A minibinder for nucleoside 2-deoxyribosyltransferase

A lone tryptophan stands out in this binding site on nucleoside 2-deoxyribosyltransferase. It belongs to a helical surface of mixed nonpolar and charged side chains, and the site extends across a proline-rich loop to a patch of strands.

The target sequence is: MRVSPVPTPKVFLAAPFGNLVRDGVFLPERKAEILAYHTRLSELGASVFSSHLNEKWGAAGLPPEECMRDDLRALHVSDSLCALVGDEPSSGVAFELGYAASVRRPTVLVTSSFASLSSMIRGMGTLLELEVVEGDPANPSVVEKACSLAYDLGTRFRATDRLWESAEVAQALKFRSREEAR

The starting binder sequence is: DDDDELFEDEEESAKKPISKKDYKHNRRALIRELKKTIRQILKIIRKKAKEGGGGLESYTPAELILLIVLILQAARIIEFIKAVDARWKRSQ

The predicted pose of the binder on its target:
Amino acid sequence: MRVSPVPTPKVFLAAPFGNLVRDGVFLPERKAEILAYHTRLSELGASVFSSHLNEKWGAAGLPPEECMRDDLRALHVSDSLCALVGDEPSSGVAFELGYAASVRRPTVLVTSSFASLSSMIRGMGTLLELEVVEGDPANPSVVEKACSLAYDLGTRFRATDRLWESAEVAQALKFRSREEAR
Amino acid sequence: DDDDELFEDEEESAKKPISKKDYKHNRRALIRELKKTIRQILKIIRKKAKEGGGGLESYTPAELILLIVLILQAARIIEFIKAVDARWKRSQ
């Protein structure tokens, strides 16, 4: 297994999906909002995954088992998450946050109020590096701050913690994960 | 890392133009991480010099492995800085 020498973090962009599709069409203003994050992350130099682009905003007709498999694979190989939570995460975003916690991927939460989120989300910082950006997700300053943080966290994870997870380092230390190295 | 179909091509992403502002930000973040890594390396070396004269016999196997991994981490960060500099030059 190789660790890439390119500083191109893999960023998973988590945002609501199902409840934003009406009559087979993704709501245009919400699509533009999500694309602003995708575009800004790409401008910084990240490689971005979102289920929205993978499923063509609802038009791809992918069976649920393929959507789940793609999302989990993308989450697993991601270097950081940027999650648009708002007042409360959608069920899909909540699932993706749970997975990010299990694999300890650094995470940026964009929320209107962190204090108003469930205790499980407020406690995620005990398991992973968590950065919070409070504000309207459509606000350009929020987009800028969240994307910059997600890029920085992902780049750091790729250069440091992911190196510790590489097969070459794991074999040298007789470890397969960062937890085993400690 | 067999993820190329799900994510945008890493090499194509690295070739995109970058603004001077973003270049400076990204480079500064990498320098910060490099300095942190170098400080960790120096802390180990100085400790062993103080305790036992700094020879290889003063290191446990675990300390030597940690030192090697930190050196590899520093080398990785340096390669990342070179890549960010190259991206900036292509944007000129």
């Amino acid at each position: 297994m190789r660790v890439s020498p390119v500083p191109t973090p893999k960023v998973f962009l988590a945002a609501p999906f199902g409840n934003l599709v009406r009559d087979g069409v993704f709501l245009p203003e919400r699509k533009a909002e999500i694309l602003a994050y995708h575009t800004r992350l790409s401008e910084l130099g990240a490689s971005v995954f979102s289920s929205h682009l993978n499923e063509k905003w609802g038009a791809a007709g992918l069976p649920p088992e393929e959507c789940m498999r793609d999302d989990l694979r993308a989450l697993h190989v991601s270097d950081s998450l940027c999650a648009l939570v708002g007042d409360e995460p959608s069920s899909g975003v909540a699932f993706e946050l749970g997975y990010a916690a299990s694999v300890r991927r650094p995470t940026v939460l964009v929320t209107s109020s962190f204090a108003s989120l469930s205790s499980m989300i407020r406690g995620m910082g005990t398991l992973l590096e968590l950065e919070v950006v409070e504000g309207d997700p459509a606000n350009p300053s929020v987009v800028e701050k969240a994307c910059s943080l997600a890029y920085d966290l992902g780049t750091r994870f790729r250069a440091t913690d992911r190196l510790w997870e590489s097969a070459e380092v794991a074999q040298a230390l007789k470890f397969r994960s960062r937890e085993e190295a400690r | 890392d067999d993820d190329d179909e799900l994510f945008e091509d890493e090499e194509e992403s690295a070739k995109k133009p970058i603004s001077k502002k973003d270049y400076k930000h990204n480079r500064r973040a990498l320098i910060r991480e490099l300095k942190k890594t170098i400080r960790q390396i120096l802390k180990i070396i100085r400790k062993k010099a103080k305790e036992g004269g700094g020879g290889l016999e003063s290191y446990t196997p675990a300390e030597l492995i940690l030192l090697i991994v930190l050196i590899l981490q520093a080398a990785r960060i340096i390669e990342f800085i070179k890549a960010v500099d190259a991206r900036w030059k292509r944007s000129q």

The binder meets the target with an N-terminal loop and three helices. All structures and effects described here are computed rather than measured. Each variant adds binder mutations to the working design, the best so far, and only an improvement is carried forward.

With D22->L/I77->V, predicted binding is far weaker. Binder D22, in helix 2, forms a salt bridge with target R40 that leucine cannot make, while I77 in helix 3 only grazes target A159. The lost charge is a plausible cause, but the variant has no reliable modelled placement and the mutations are not tested separately.

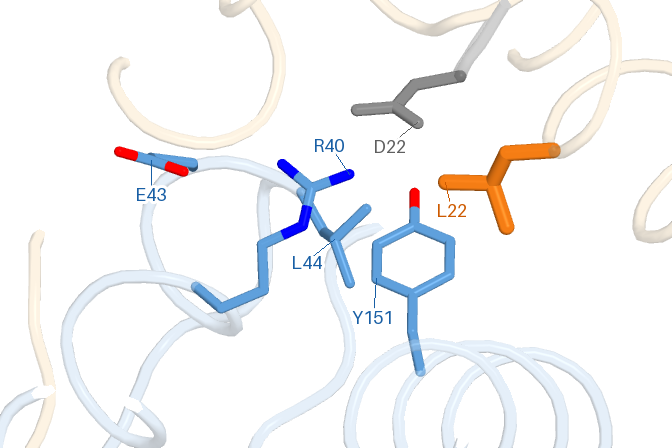
D22->L beside target R40, E43, L44 and Y151, with the old side chain gray, the new one orange and target residues blue. Throughout, dashed lines are the polar contacts of just the one model drawn; the description keeps to bonds found in a majority of the models.

D1->G/L6->V leaves computed binding about the same. In the binder's loop, position 1 has no lasting contact either way. L6 rests against target F49, D70, R73 and A74, and the shorter valine keeps only F49 and A74. Elsewhere, binder A62 picks up target R176. The starting design stays.

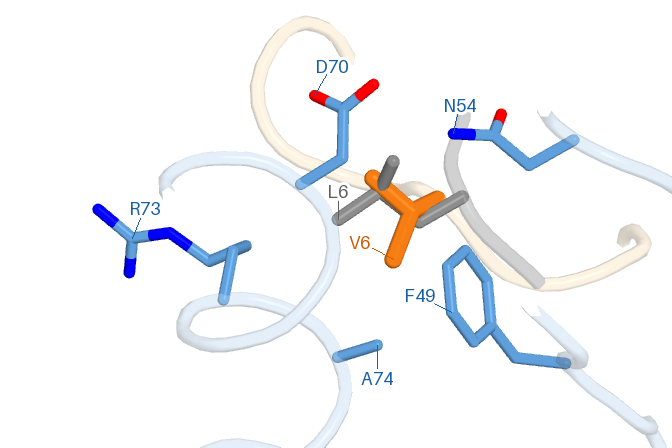
L6->V among target F49, D70, R73 and A74.

A29->F scores far above the working design and replaces it. Alanine in helix 2 hardly reaches target D152, whereas phenylalanine packs against both D152 and R156. Charged side chains have carbon stems that can support a ring, so the gain probably comes from filling space over this polar helix.

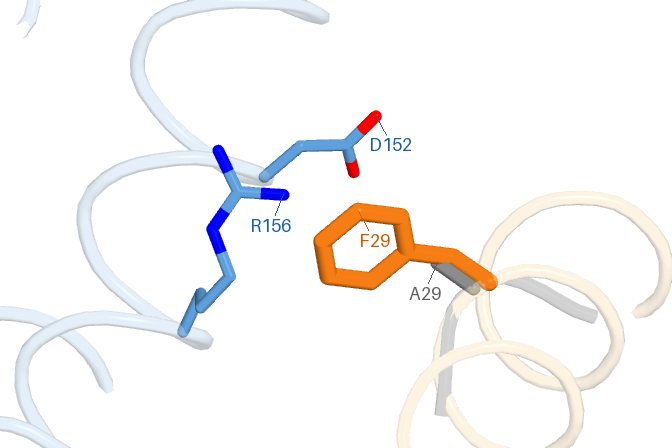
A29->F beside target D152 and R156.

The calculation disfavors V69->Y/R87->I, both in helix 3. Tyrosine keeps valine's contacts with target W164 and V169, adds L163 and hydrogen-bonds to the W164 backbone. Isoleucine, however, gives up the arginine's hydrogen bonds to the backbone of target E43 and L44. That loss may outweigh the added packing, though the tyrosine could carry its own cost.

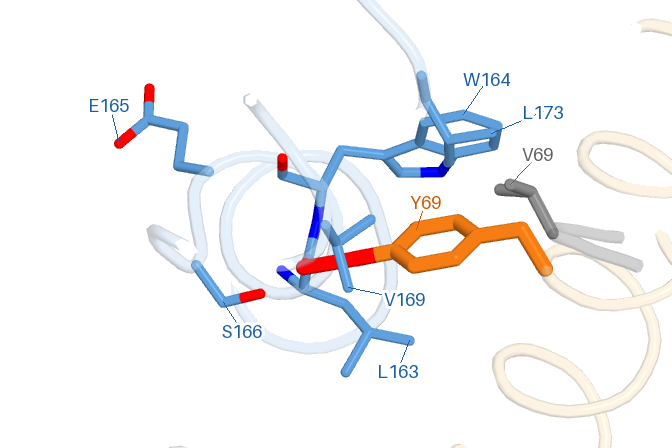
V69->Y near target L163, W164 and V169.

Computed binding goes down with L64->A/I68->V. Neither helix 3 position holds a steady target contact before or after, so the contacts do not explain the cost of shortening these side chains.

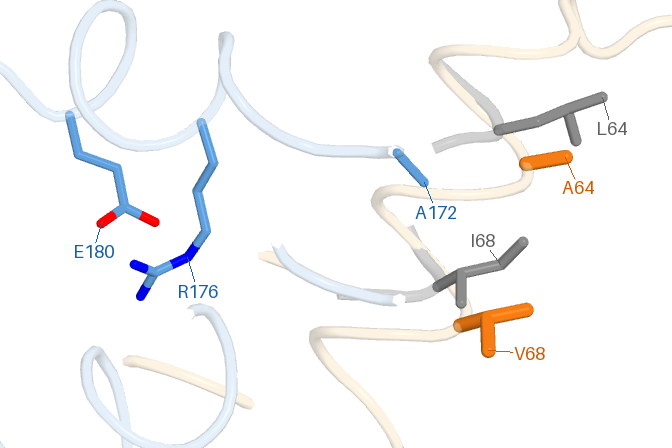
L64->A/I68->V with target A172, R176 and E180.

L72->F/Q73->L scores below the working design. In helix 3, L72 brushes target L163 and V169, but the bulkier phenylalanine finds no stable contact. Leucine at 73 keeps glutamine's contact with target T160 and adds A159, while giving up the ability to hydrogen-bond through its side chain. Either mutation could be responsible.

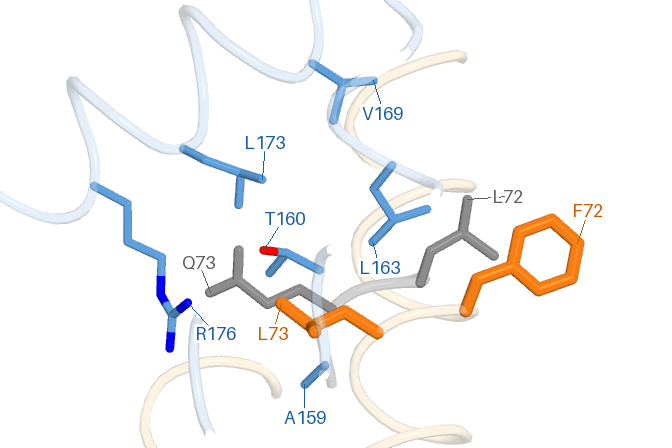
L72->F/Q73->L near target A159, T160, L163 and V169.

Predicted binding is stronger with L64->E/I65->N, and both mutations are kept. Where leucine had no steady partner, glutamate forms a salt bridge with target R176, despite the like charge of target E180 nearby. Asparagine retains isoleucine's packing on target L173 and adds a hydrogen bond to R176. Polar groups on this part of helix 3 appear to suit the arginine, although neither earns the credit alone.

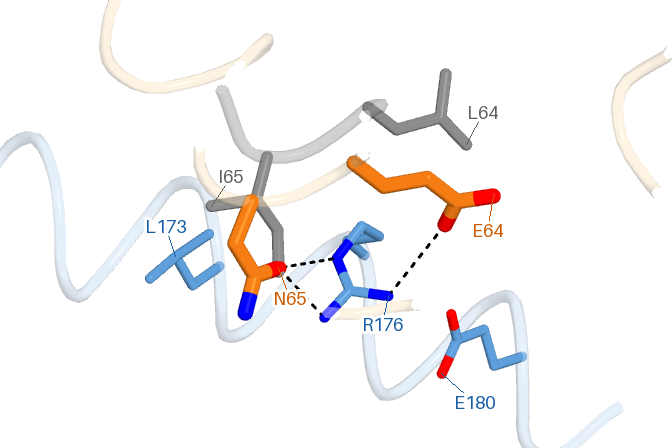
L64->E/I65->N beside target L173, R176 and E180.

S13->V/H25->R is computed to be favorable and becomes the working design. In helix 1, valine settles against target T8, G45 and S47, which serine only skims. In helix 2, arginine turns histidine's hydrogen bond with target D152 into a salt bridge and lies along L44 and S148. Other contacts shift too: binder F29 trades target R156 for T155, and binder N26 bonds to the target L44 backbone. Closer packing and charge pairing may both contribute.

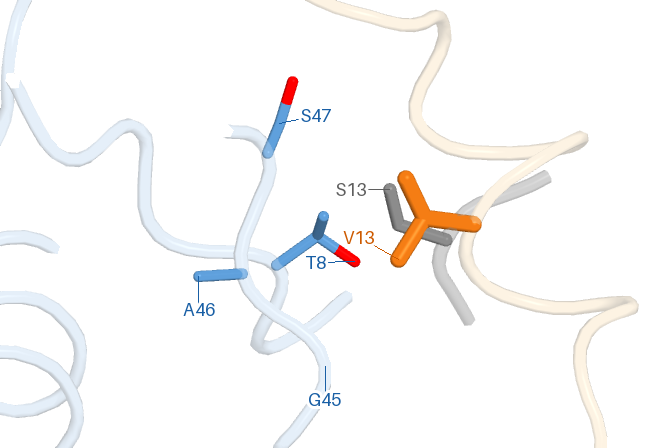
S13->V beside target T8, G45, A46 and S47.

F7->W/E79->I weakens predicted binding. The binder's loop residue F7 sits in a pocket formed by target K10, V11, S47, V48, F49, A74, V77 and S78, and tryptophan touches the same residues. Position 79 in helix 3 only grazes target P5 in either form. The larger ring may fit less comfortably, but the unchanged contacts leave the cause open.

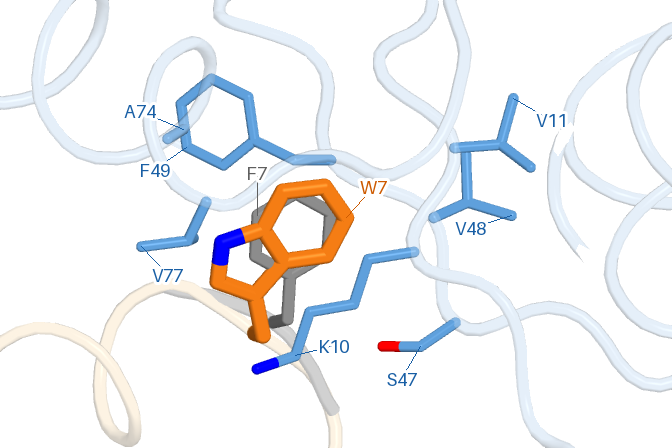
F7->W among target K10, V11, F49, A74 and V77.

E8->N scores level with the working design and is not adopted. Both loop residues make a backbone hydrogen bond to target S47, an interaction that should not need the side chain's charge.

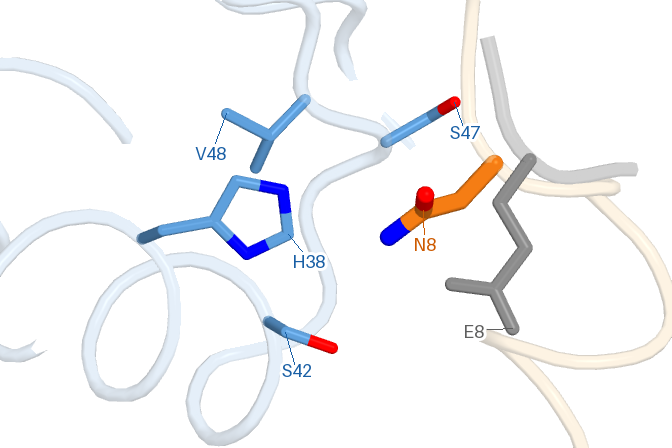
E8->N near target H38, S42, S47 and V48.

E33->D/E64->P is disfavored by the calculation. Aspartate in helix 2 preserves the salt bridge with target R156 but, being a carbon shorter, loses glutamate's packing against it. Binder E64 no longer has a steady contact in the working design, and proline makes none, while neighboring N65 loses target L173. Reduced reach at 33 or proline's constraint on helix 3 could account for the drop.

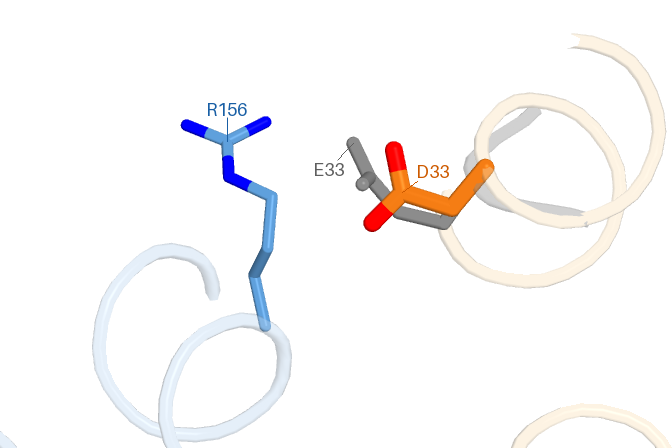
E33->D beside target R156.

With L6->Y/F80->S, computed binding goes down. Tyrosine keeps leucine's contacts and adds a hydrogen bond to target D70. In helix 3, F80 spans target P5, V6, P7, T155, R158 and A159, whereas serine reaches only P7. Emptying this space between the target's loop and helix is the likelier cause.

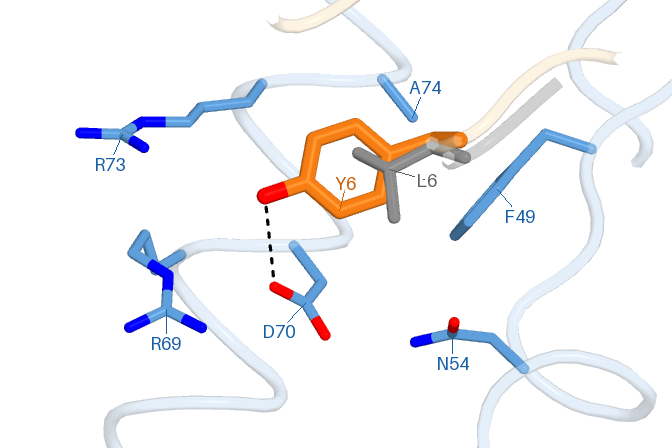
L6->Y among target F49, D70, R73 and A74.

R76->V/F80->M scores far below the working design, and the variant cannot be placed with confidence. Binder R76, in helix 3, hydrogen-bonds to the target V3 backbone, packs against V3, A159 and L163, and pairs with E168. Valine lacks that reach and charge, and flexible methionine lacks the flat face of F80, so two neighboring supports are probably weakened together.

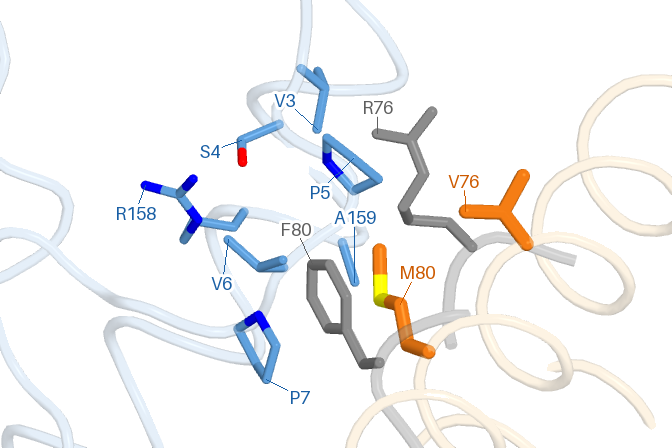
R76->V/F80->M laid onto the working design's pose, with target V3, P5, P7, R158 and A159.

Predicted binding is also far weaker for D3->Y/F80->L, which yields no dependable complex. Binder D3, in the loop, makes only glancing contact with target R73, while F80 is extensively packed. Leucine may be a poor substitute for the ring, but the variant with serine there suffers less, so the new tyrosine may share the blame.

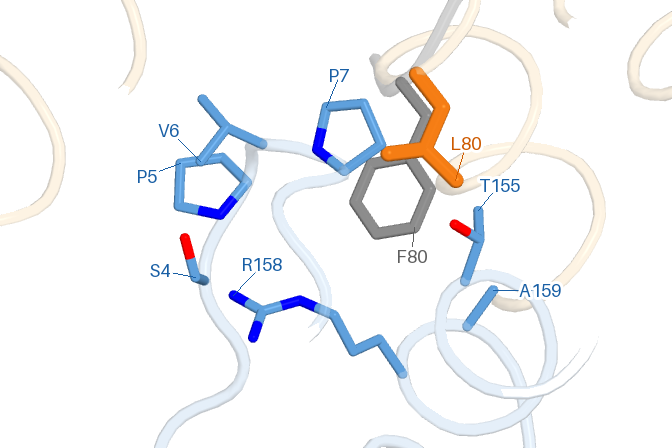
F80->L laid onto the working design's pose, with target P5, V6, P7, T155, R158 and A159.

F7->D is computed to be highly unfavorable, and no trustworthy bound arrangement emerges. The mutation removes the ring from the pocket lined by target V11, V48, F49, A74 and V77. A small carboxylate would probably leave this space unfilled and be costly to separate from water, even with target K10 nearby.

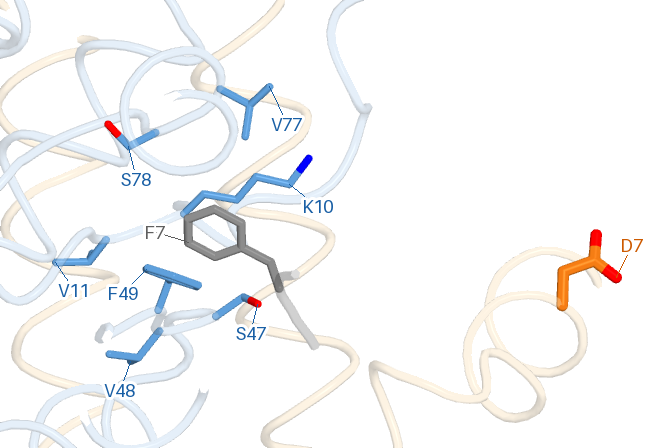
F7->D laid onto the working design's pose, with target K10, V11, V48, F49 and V77.

The best design carries S13->V/H25->R/A29->F/L64->E/I65->N. It scores far above the start, and its interface is predicted with confidence. Its sequence is: DDDDELFEDEEEVAKKPISKKDYKRNRRFLIRELKKTIRQILKIIRKKAKEGGGGLESYTPAEENLLIVLILQAARIIEFIKAVDARWKRSQ

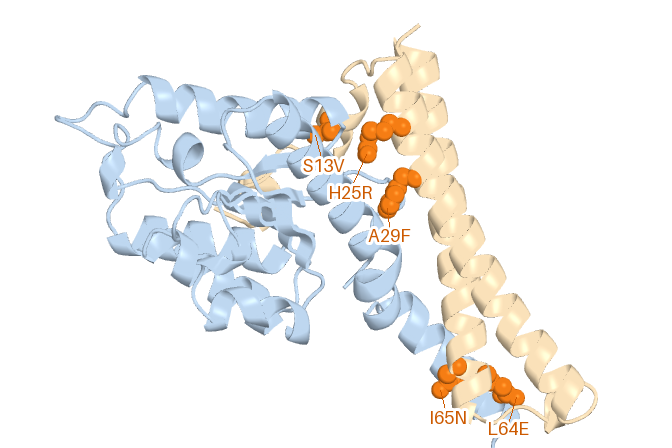
The final complex, with the target pale blue, the binder pale orange and side chains that differ from the start as orange spheres.

The predictions favor phenylalanine at three binder positions: 7 in the pocket beside target F49, 29 against target D152 and T155, and 80 between the target's proline-rich loop and A159. Single mutations support the first two, while the case for F80 rests on paired ones. Valine at binder 13 adds packing near target T8, and binder V69 and Q73 cover the target's tryptophan, W164.

Around this packing, the favored design matches charges: binder D22 with target R40, binder R25 with target D152, binder E33 with target R156, and binder R76 with target E168. Binder R87 supplies hydrogen bonds to the target backbone. Binder E64 and N65 are favored as a pair, although their bonds to target R176 do not persist, and positions 1, 6 and 8 tolerate some change. The calculations argue against aspartate at 7 and, less directly, against removing the ring at 80, replacing bonded charged residues with nonpolar ones, or assuming that a larger side chain will fit better.